The target is Immunity protein 53: MKQFNSLSELLNNSHYLNHNEWIYTNLDLWHQNPNDCIFYYITDDYINNLNDDEVYLDDEGLEMPIAVQSLNLGSFLIIGEIAYIYDKNDKNIDKTIDEINHYREFDGFL

The starting binder is a nanobody, numbered sequentially along its chain: DVQLQESGGGLVQAGGSLRLSCAASGSISDFNMVGWWRQAPGKEREFVARIRKNGSIRLADSVKGRFTISIDSAENTLALQMNRLKPEDTAVYYCFAYSIYLYWGQGTQVTVSS

Backbone model:
Amino acid sequence: MKQFNSLSELLNNSHYLNHNEWIYTNLDLWHQNPNDCIFYYITDDYINNLNDDEVYLDDEGLEMPIAVQSLNLGSFLIIGEIAYIYDKNDKNIDKTIDEINHYREFDGFL
Amino acid sequence: DVQLQESGGGLVQAGGSLRLSCAASGSISDFNMVGWWRQAPGKEREFVARIRKNGSIRLADSVKGRFTISIDSAENTLALQMNRLKPEDTAVYYCFAYSIYLYWGQGTQVTVSS
Repeated sequence: MKQFNSLSELLNNSHYLNHNEWIYTNLDLWHQNPNDCIFYYITDDYINNLNDDEVYLDDEGLEMPIAVQSLNLGSFLIIGEIAYIYDKNDKNIDKTIDEINHYREFDGFL
Repeated sequence: DVQLQESGGGLVQAGGSLRLSCAASGSISDFNMVGWWRQAPGKEREFVARIRKNGSIRLADSVKGRFTISIDSAENTLALQMNRLKPEDTAVYYCFAYSIYLYWGQGTQVTVSS
């Protein structure tokens, strides 16, 4: 499990990560202020190797590590999709956030 | 491009059930998220439900406990099971598929009479 203190830090390190894995963040905080978000790289293999007493079921039906339960994390985007949006917007973070926010409307967080 | 086709809409009495389906021309499991929006006459579109590629599900508060969203990978369809229907569920229901680009179906009418 890895932590990134900003979207820029995540993107600068994305080459060392599996682009098919999910990024997690506090989605309510993302809605309020994306610049305050912390991003968590938690692989499916990591979660699948936890014991039953080390996971909780979130309110979207996803198994998550109990160790991060207090952070109220949700599924943000797959790393490859964040990287693609970033490159599409000429590596402009603000434009990348704007495009992700449009996507988030369809995720039910308006 | 991807084409989406809804089916299963119609007229139903309050308290009844309907099952909507959305067929896709591409693999529906390849999208980052798939789901349903609806639009009642004279109202803005509203979110109903969606599934993320990792299986994460979100439903609007107004339909929780009554509606169920699912993917049938074998049939390559997205489904919305609607139970205990109310007149306020009357709307055109649109399926959508989203990854980098957003695709919409044509919509299917659901009418719930008292």

All structures and binding outcomes here are a prediction model's plausible guesses, not measurements.

What happens when the nanobody takes N32->S in CDR1, with S56->G and I57->T in CDR2? The mutant is a better predicted binder and becomes the template for further replacements. S32 keeps a hydrogen bond to target E81 but lets go of target Y103. G56 gives up serine's hydrogen bond to target E60, while T57 preserves a backbone bond to that residue. These mostly lost contacts do not explain the gain.

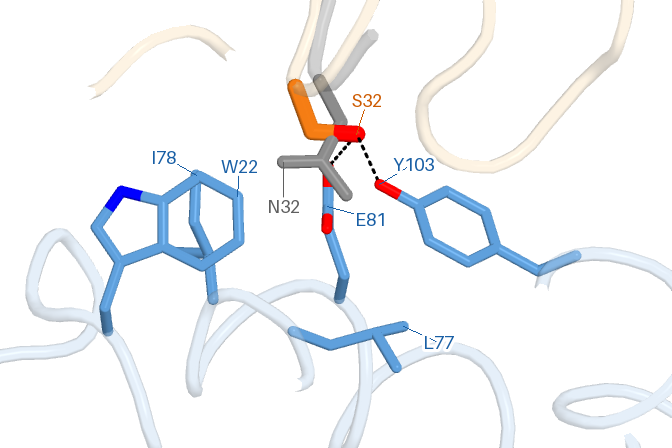
N32->S, with the old side chain gray, the new one orange, and target W22, L77, I78, E81 and Y103 blue. In every panel, a dashed line is a polar contact in that particular model; the discussion ignores those that don't recur across predictions.

How does CDR2 respond to G56->N, T57->I and R58->M? This mutant scores far below the template and cannot be placed reliably on the target. Uncharged methionine cannot reproduce R58's salt bridge to target E60, though changing the neighboring glycine could matter as much.

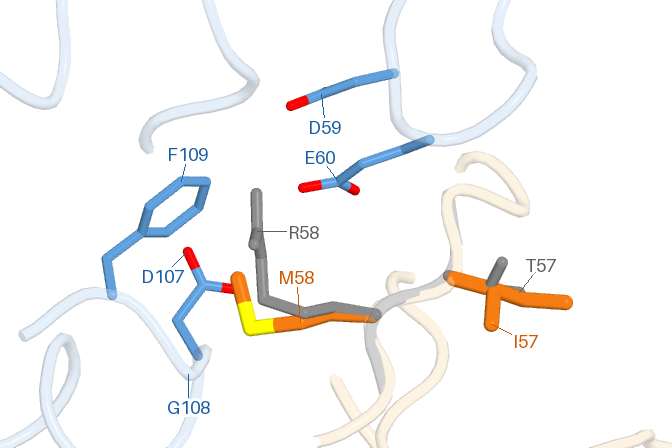
R58->M and T57->I, overlaid on the template's pose, with target D59, E60, D107, G108 and F109.

What about Y98->I and S99->N in CDR3? The pair is disfavored by the calculation, and its binding geometry is uncertain. Y98 rests against target Y103 and F106, whereas S99 hardly reaches the target, so losing a flat ring between aromatic neighbors is the likelier cost.

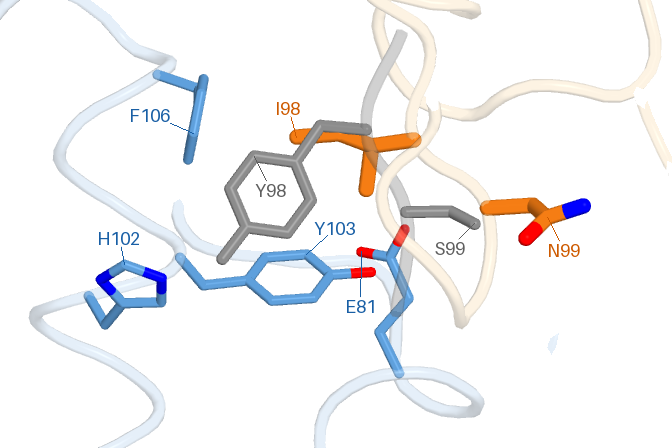
Y98->I and S99->N with target E81, H102, Y103 and F106.

What comes of S32->R in CDR1 with R50->H and K53->V in CDR2? The result is a much poorer predicted binder, with no dependable placement. In the template, S32 hydrogen-bonds to target E81, R50 forms salt bridges with target E60 and D107, and K53 is peripheral. Histidine, shorter than arginine and mostly neutral, probably cannot sustain those bridges.

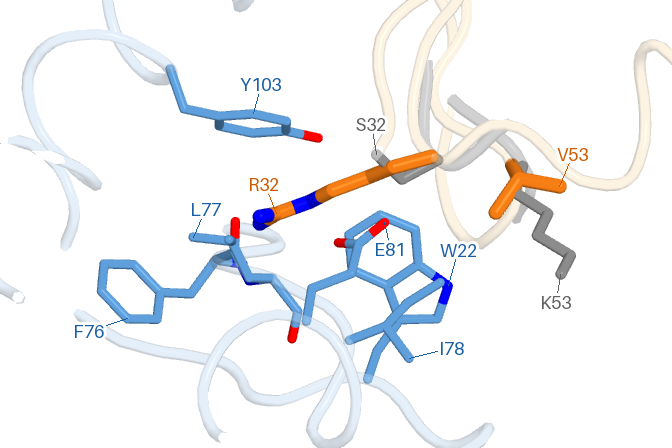
S32->R and K53->V, overlaid on the template's pose, with target W22, I78, E81 and Y103.

Do G55->N in CDR2 and Y101->E in CDR3 make a difference? They are strongly disfavored, and the modelled complex becomes unreliable. G55 only grazes target E60, and Y101 only grazes target Y84, so direct contacts say little about why.

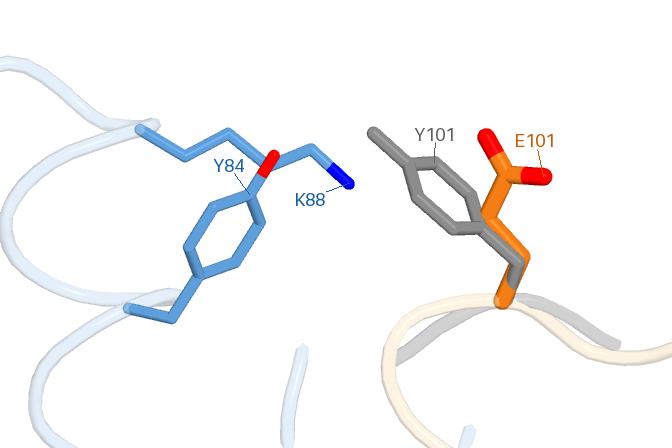
Y101->E, overlaid on the template's pose, with target Y84 and K88.

How do R52->Y and G55->E in CDR2 fare alongside S99->T in CDR3? They score far below the template, with no trustworthy arrangement of the two proteins. Tyrosine cannot make R52's salt bridges to target E60 and D107, and E55 would bring negative charge near target E60. Either could contribute, while S99 has little contact to lose.

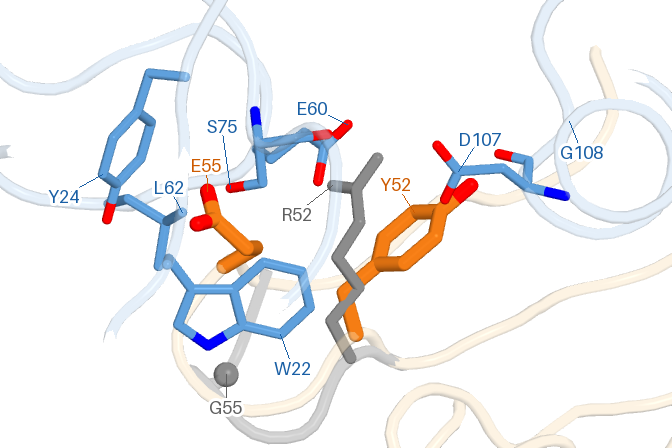
R52->Y and G55->E, overlaid on the template's pose, with target W22, E60, S75 and D107.

What if CDR2 takes R52->L and R58->K? This mutant is a much better predicted binder and becomes the template. Both arginines' salt bridges disappear and the nanobody shifts. L52 keeps contact with target W22, K58 hydrogen-bonds to the backbone of target D107, and binder S32 now meets target I78. Leucine plausibly suits the nonpolar face of tryptophan, and it removes a positive charge near target R104, but the credit belongs to the pair.

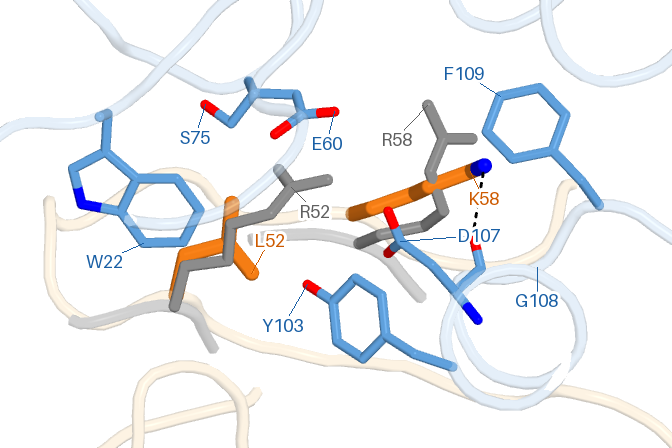
R52->L and R58->K with target W22, E60, S75, D107 and G108.

With K58 in place, what do L52->R and T57->I do in CDR2? The mutant scores below the template. R52 regains its salt bridges to target E60 and D107, I57 keeps the backbone bond to target E60, and new contacts form with target L110. More contacts evidently need not mean a better prediction. The cost of stripping water from arginine may offset its bridges, although T57->I could also be responsible.

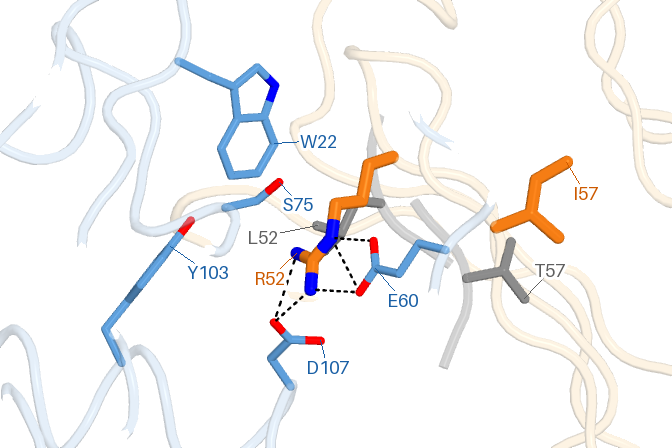
L52->R and T57->I with target W22, E60, S75, Y103 and D107.

What does Y98->F, the removal of one hydroxyl in CDR3, do alone? It is favored by the calculation and joins the template. Tyrosine lay against target Y103, whereas phenylalanine reaches target F106 and F109 as well. Binder M33 also trades target D107 for G108 and F109. A wholly nonpolar ring probably settles more easily into this aromatic cluster, having no hydroxyl that needs a partner.

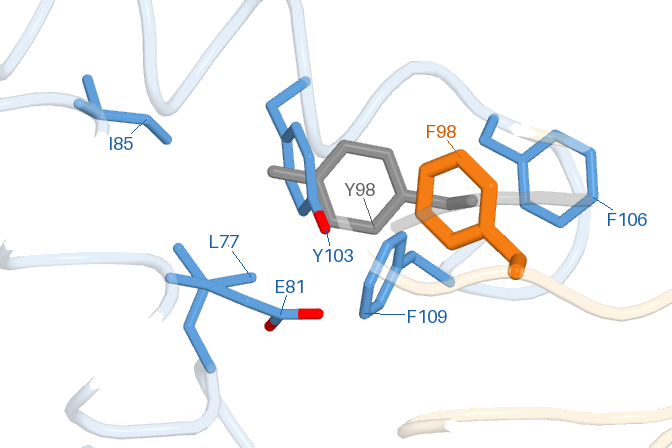
Y98->F with target L77, E81, I85, Y103, F106 and F109.

Where do K53->M in CDR2 and I100->W in CDR3 lead? They give a much poorer predicted binder whose position is unresolved. K53 had leaned on target I78, while I100 sat against target E81 and Y84, its backbone hydrogen-bonded to target Y103. Tryptophan may be too bulky there, but the lost lysine is also a candidate.

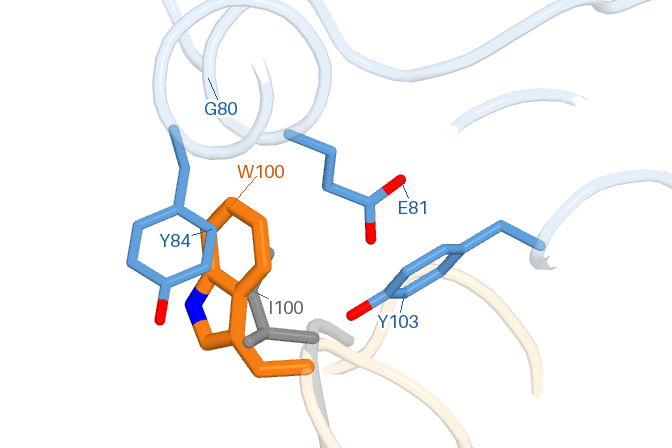
I100->W with target G80, E81, Y84 and Y103.

How about R50->I in CDR2 with F98->Y in CDR3? The calculation strongly disfavors this mutant, which binds in a different modelled orientation. I50 touches target F109, without arginine's salt bridge to target E60 or hydrogen bond to the target's G108 backbone. Y98 leaves the aromatic cluster for target H15, A83, Y84 and D87. Since the previous template held Y98 at the original site, losing R50 probably drives the move.

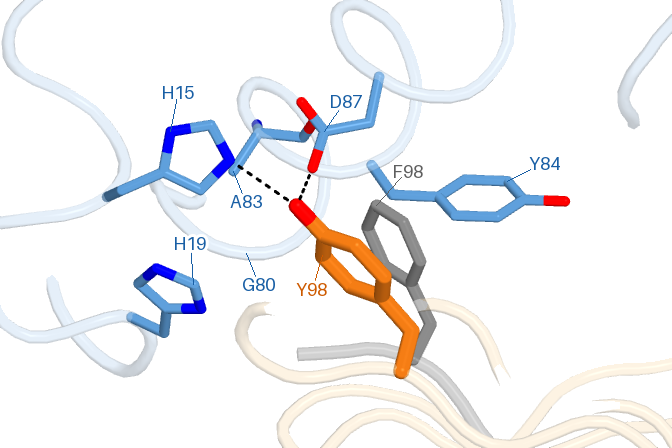
F98->Y, with the old binder overlaid on the new pose, near target H15, A83, Y84 and D87.

What happens when S32->D and M33->R put charges into CDR1? The mutant falls far below the template. R33 forms salt bridges with target E81 and D107, but methionine's contacts with target F106, G108 and F109 vanish. D32 replaces a hydrogen bond to target E81 with a like charge beside it. Repulsion and lost nonpolar contact plausibly outweigh the new bridges.

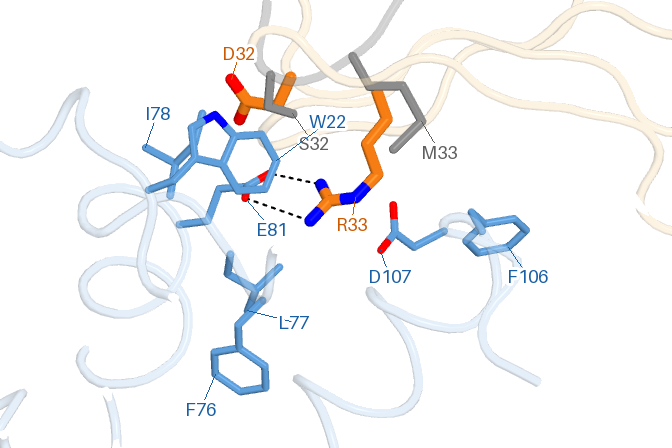
S32->D and M33->R with target W22, I78, E81, F106 and D107.

How do K53->L in CDR2 and F98->M in CDR3 compare with the template? They make a much poorer predicted binder. L53 keeps target I78 and adds target W22, while M98 retains target Y103 and F106 but loses F109. A flexible chain may fill the cluster less well than a ring, though these modest contact changes hardly account for so large a drop.

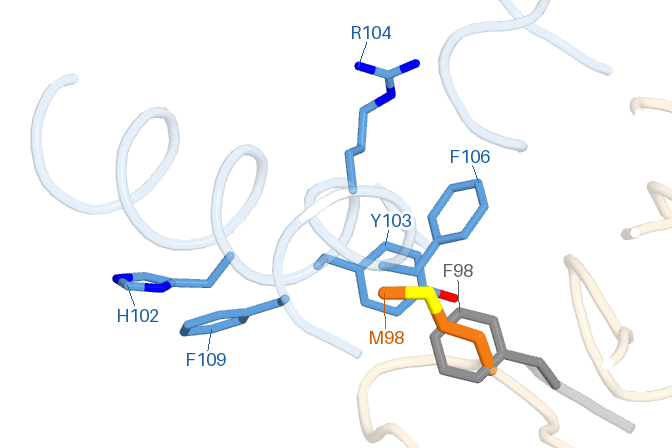
F98->M with target H102, Y103, R104, F106 and F109.

What is the effect of G55->H alone in CDR2? It is strongly disfavored, leaving no convincing model of the complex. G55 makes only glancing contact with target E60, so it may instead permit a tight backbone turn or sit where a side chain has no room. Either would fit the earlier mutants carrying asparagine or glutamate here.

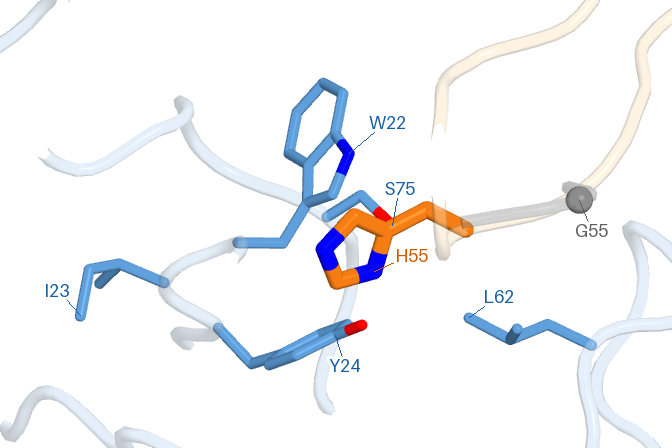
G55->H, overlaid on the template's pose, with target W22, I23, Y24, L62 and S75.

What follows from G56->L in CDR2 with F98->Y and I100->L in CDR3? The mutant scores far below the template, and its placement is doubtful. Tyrosine is already the less favored ring at 98. The leucines may add to that cost by crowding target E60 and L62 at position 56 and altering the fit against target E81 and Y84 at position 100.

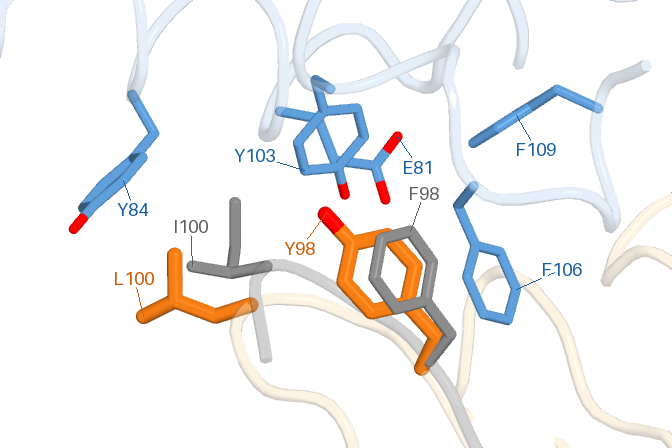
F98->Y and I100->L, overlaid on the template's pose, with target E81, Y84, Y103, F106 and F109.

And G56->A with F98->E and I100->L, at the same positions? This too is a much poorer predicted binder, without a settled orientation. Glutamate would put a charge where phenylalanine meets target Y103, F106 and F109, a likely penalty, although the other replacements cannot be cleared.

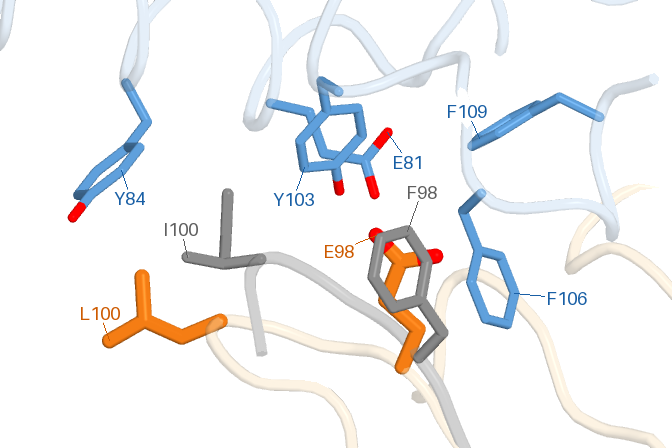
F98->E and I100->L, overlaid on the template's pose, with target E81, Y84, Y103, F106 and F109.

How does R50->V in CDR2 combine with F98->L and S99->D in CDR3? The combination is heavily disfavored and yields no reliable interface. Valine cannot form R50's salt bridge to target E60, leucine offers the aromatic cluster no ring, and aspartate would lie near the acidic target E81. Any of these could contribute.

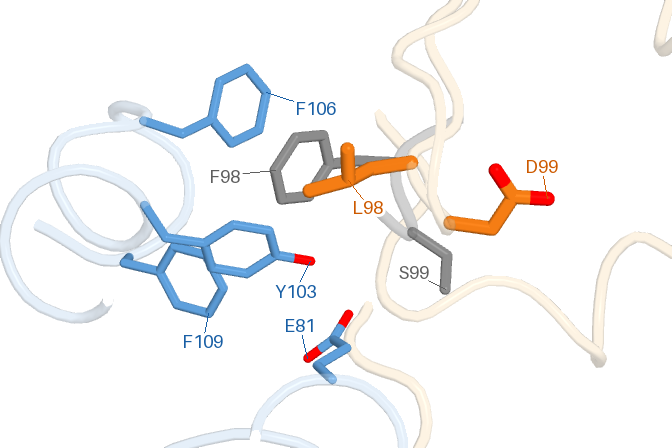
F98->L and S99->D, overlaid on the template's pose, with target E81, Y103, F106 and F109.

What about one replacement in each CDR, S32->H, T57->P and F96->L? The mutant scores far below the template, and where it sits is unclear. Proline lacks an amide hydrogen and may disrupt T57's backbone pairing with target E60. Histidine may crowd serine's place among target W22, I78 and E81, and leucine removes a ring that rested on target F106.

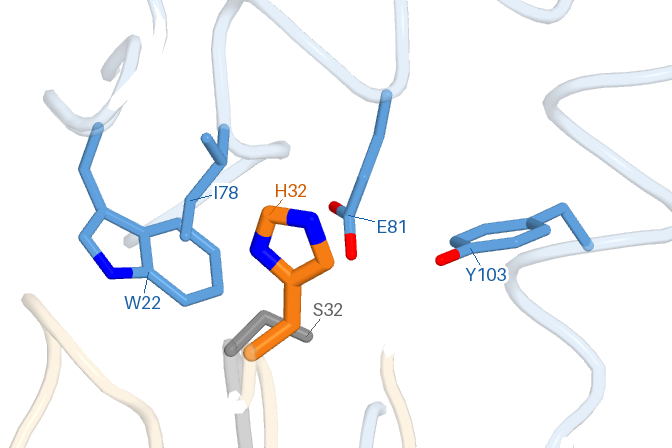
S32->H, overlaid on the template's pose, with target W22, I78, E81 and Y103.

The best design carries N32->S, R52->L, S56->G, I57->T, R58->K and Y98->F. It is a much better predicted binder than the starting nanobody, with a confidently modelled interface.

Its sequence is: DVQLQESGGGLVQAGGSLRLSCAASGSISDFSMVGWWRQAPGKEREFVARILKNGGTKLADSVKGRFTISIDSAENTLALQMNRLKPEDTAVYYCFAFSIYLYWGQGTQVTVSS

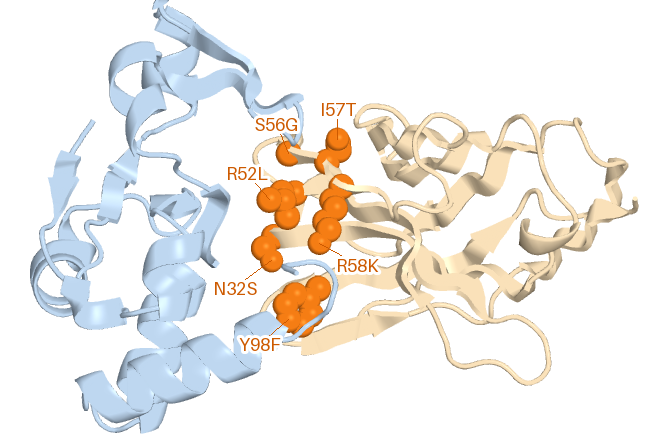
The final complex, with the target pale blue, the binder pale orange, and side chains that differ from the start as orange spheres.

For this target, the predictions favor a binder that covers the target's Y103, F106 and F109 with nonpolar side chains. Binder F98 touches all three and is preferred to tyrosine, while M33, W37, F96 and L102 gather around target F106, and I100 meets target Y84. Beside target W22, they favor leucine at binder position 52, introduced together with K58, which in the best design bonds to the backbone of target L110.

The favored polar contacts are selective: a small serine at 32 for target E81, arginine at 50 and the backbone of 57 for target E60, and the unvaried N54 for target Y24 and S75. Glycine is preferred at 55, and the evidence for keeping G56, K53 and I100 comes only from combined replacements. The predictions argue against adding a side chain at 55, giving up R50 or the ring at 98, and trading nonpolar contact for extra salt bridges simply because the target offers acidic partners.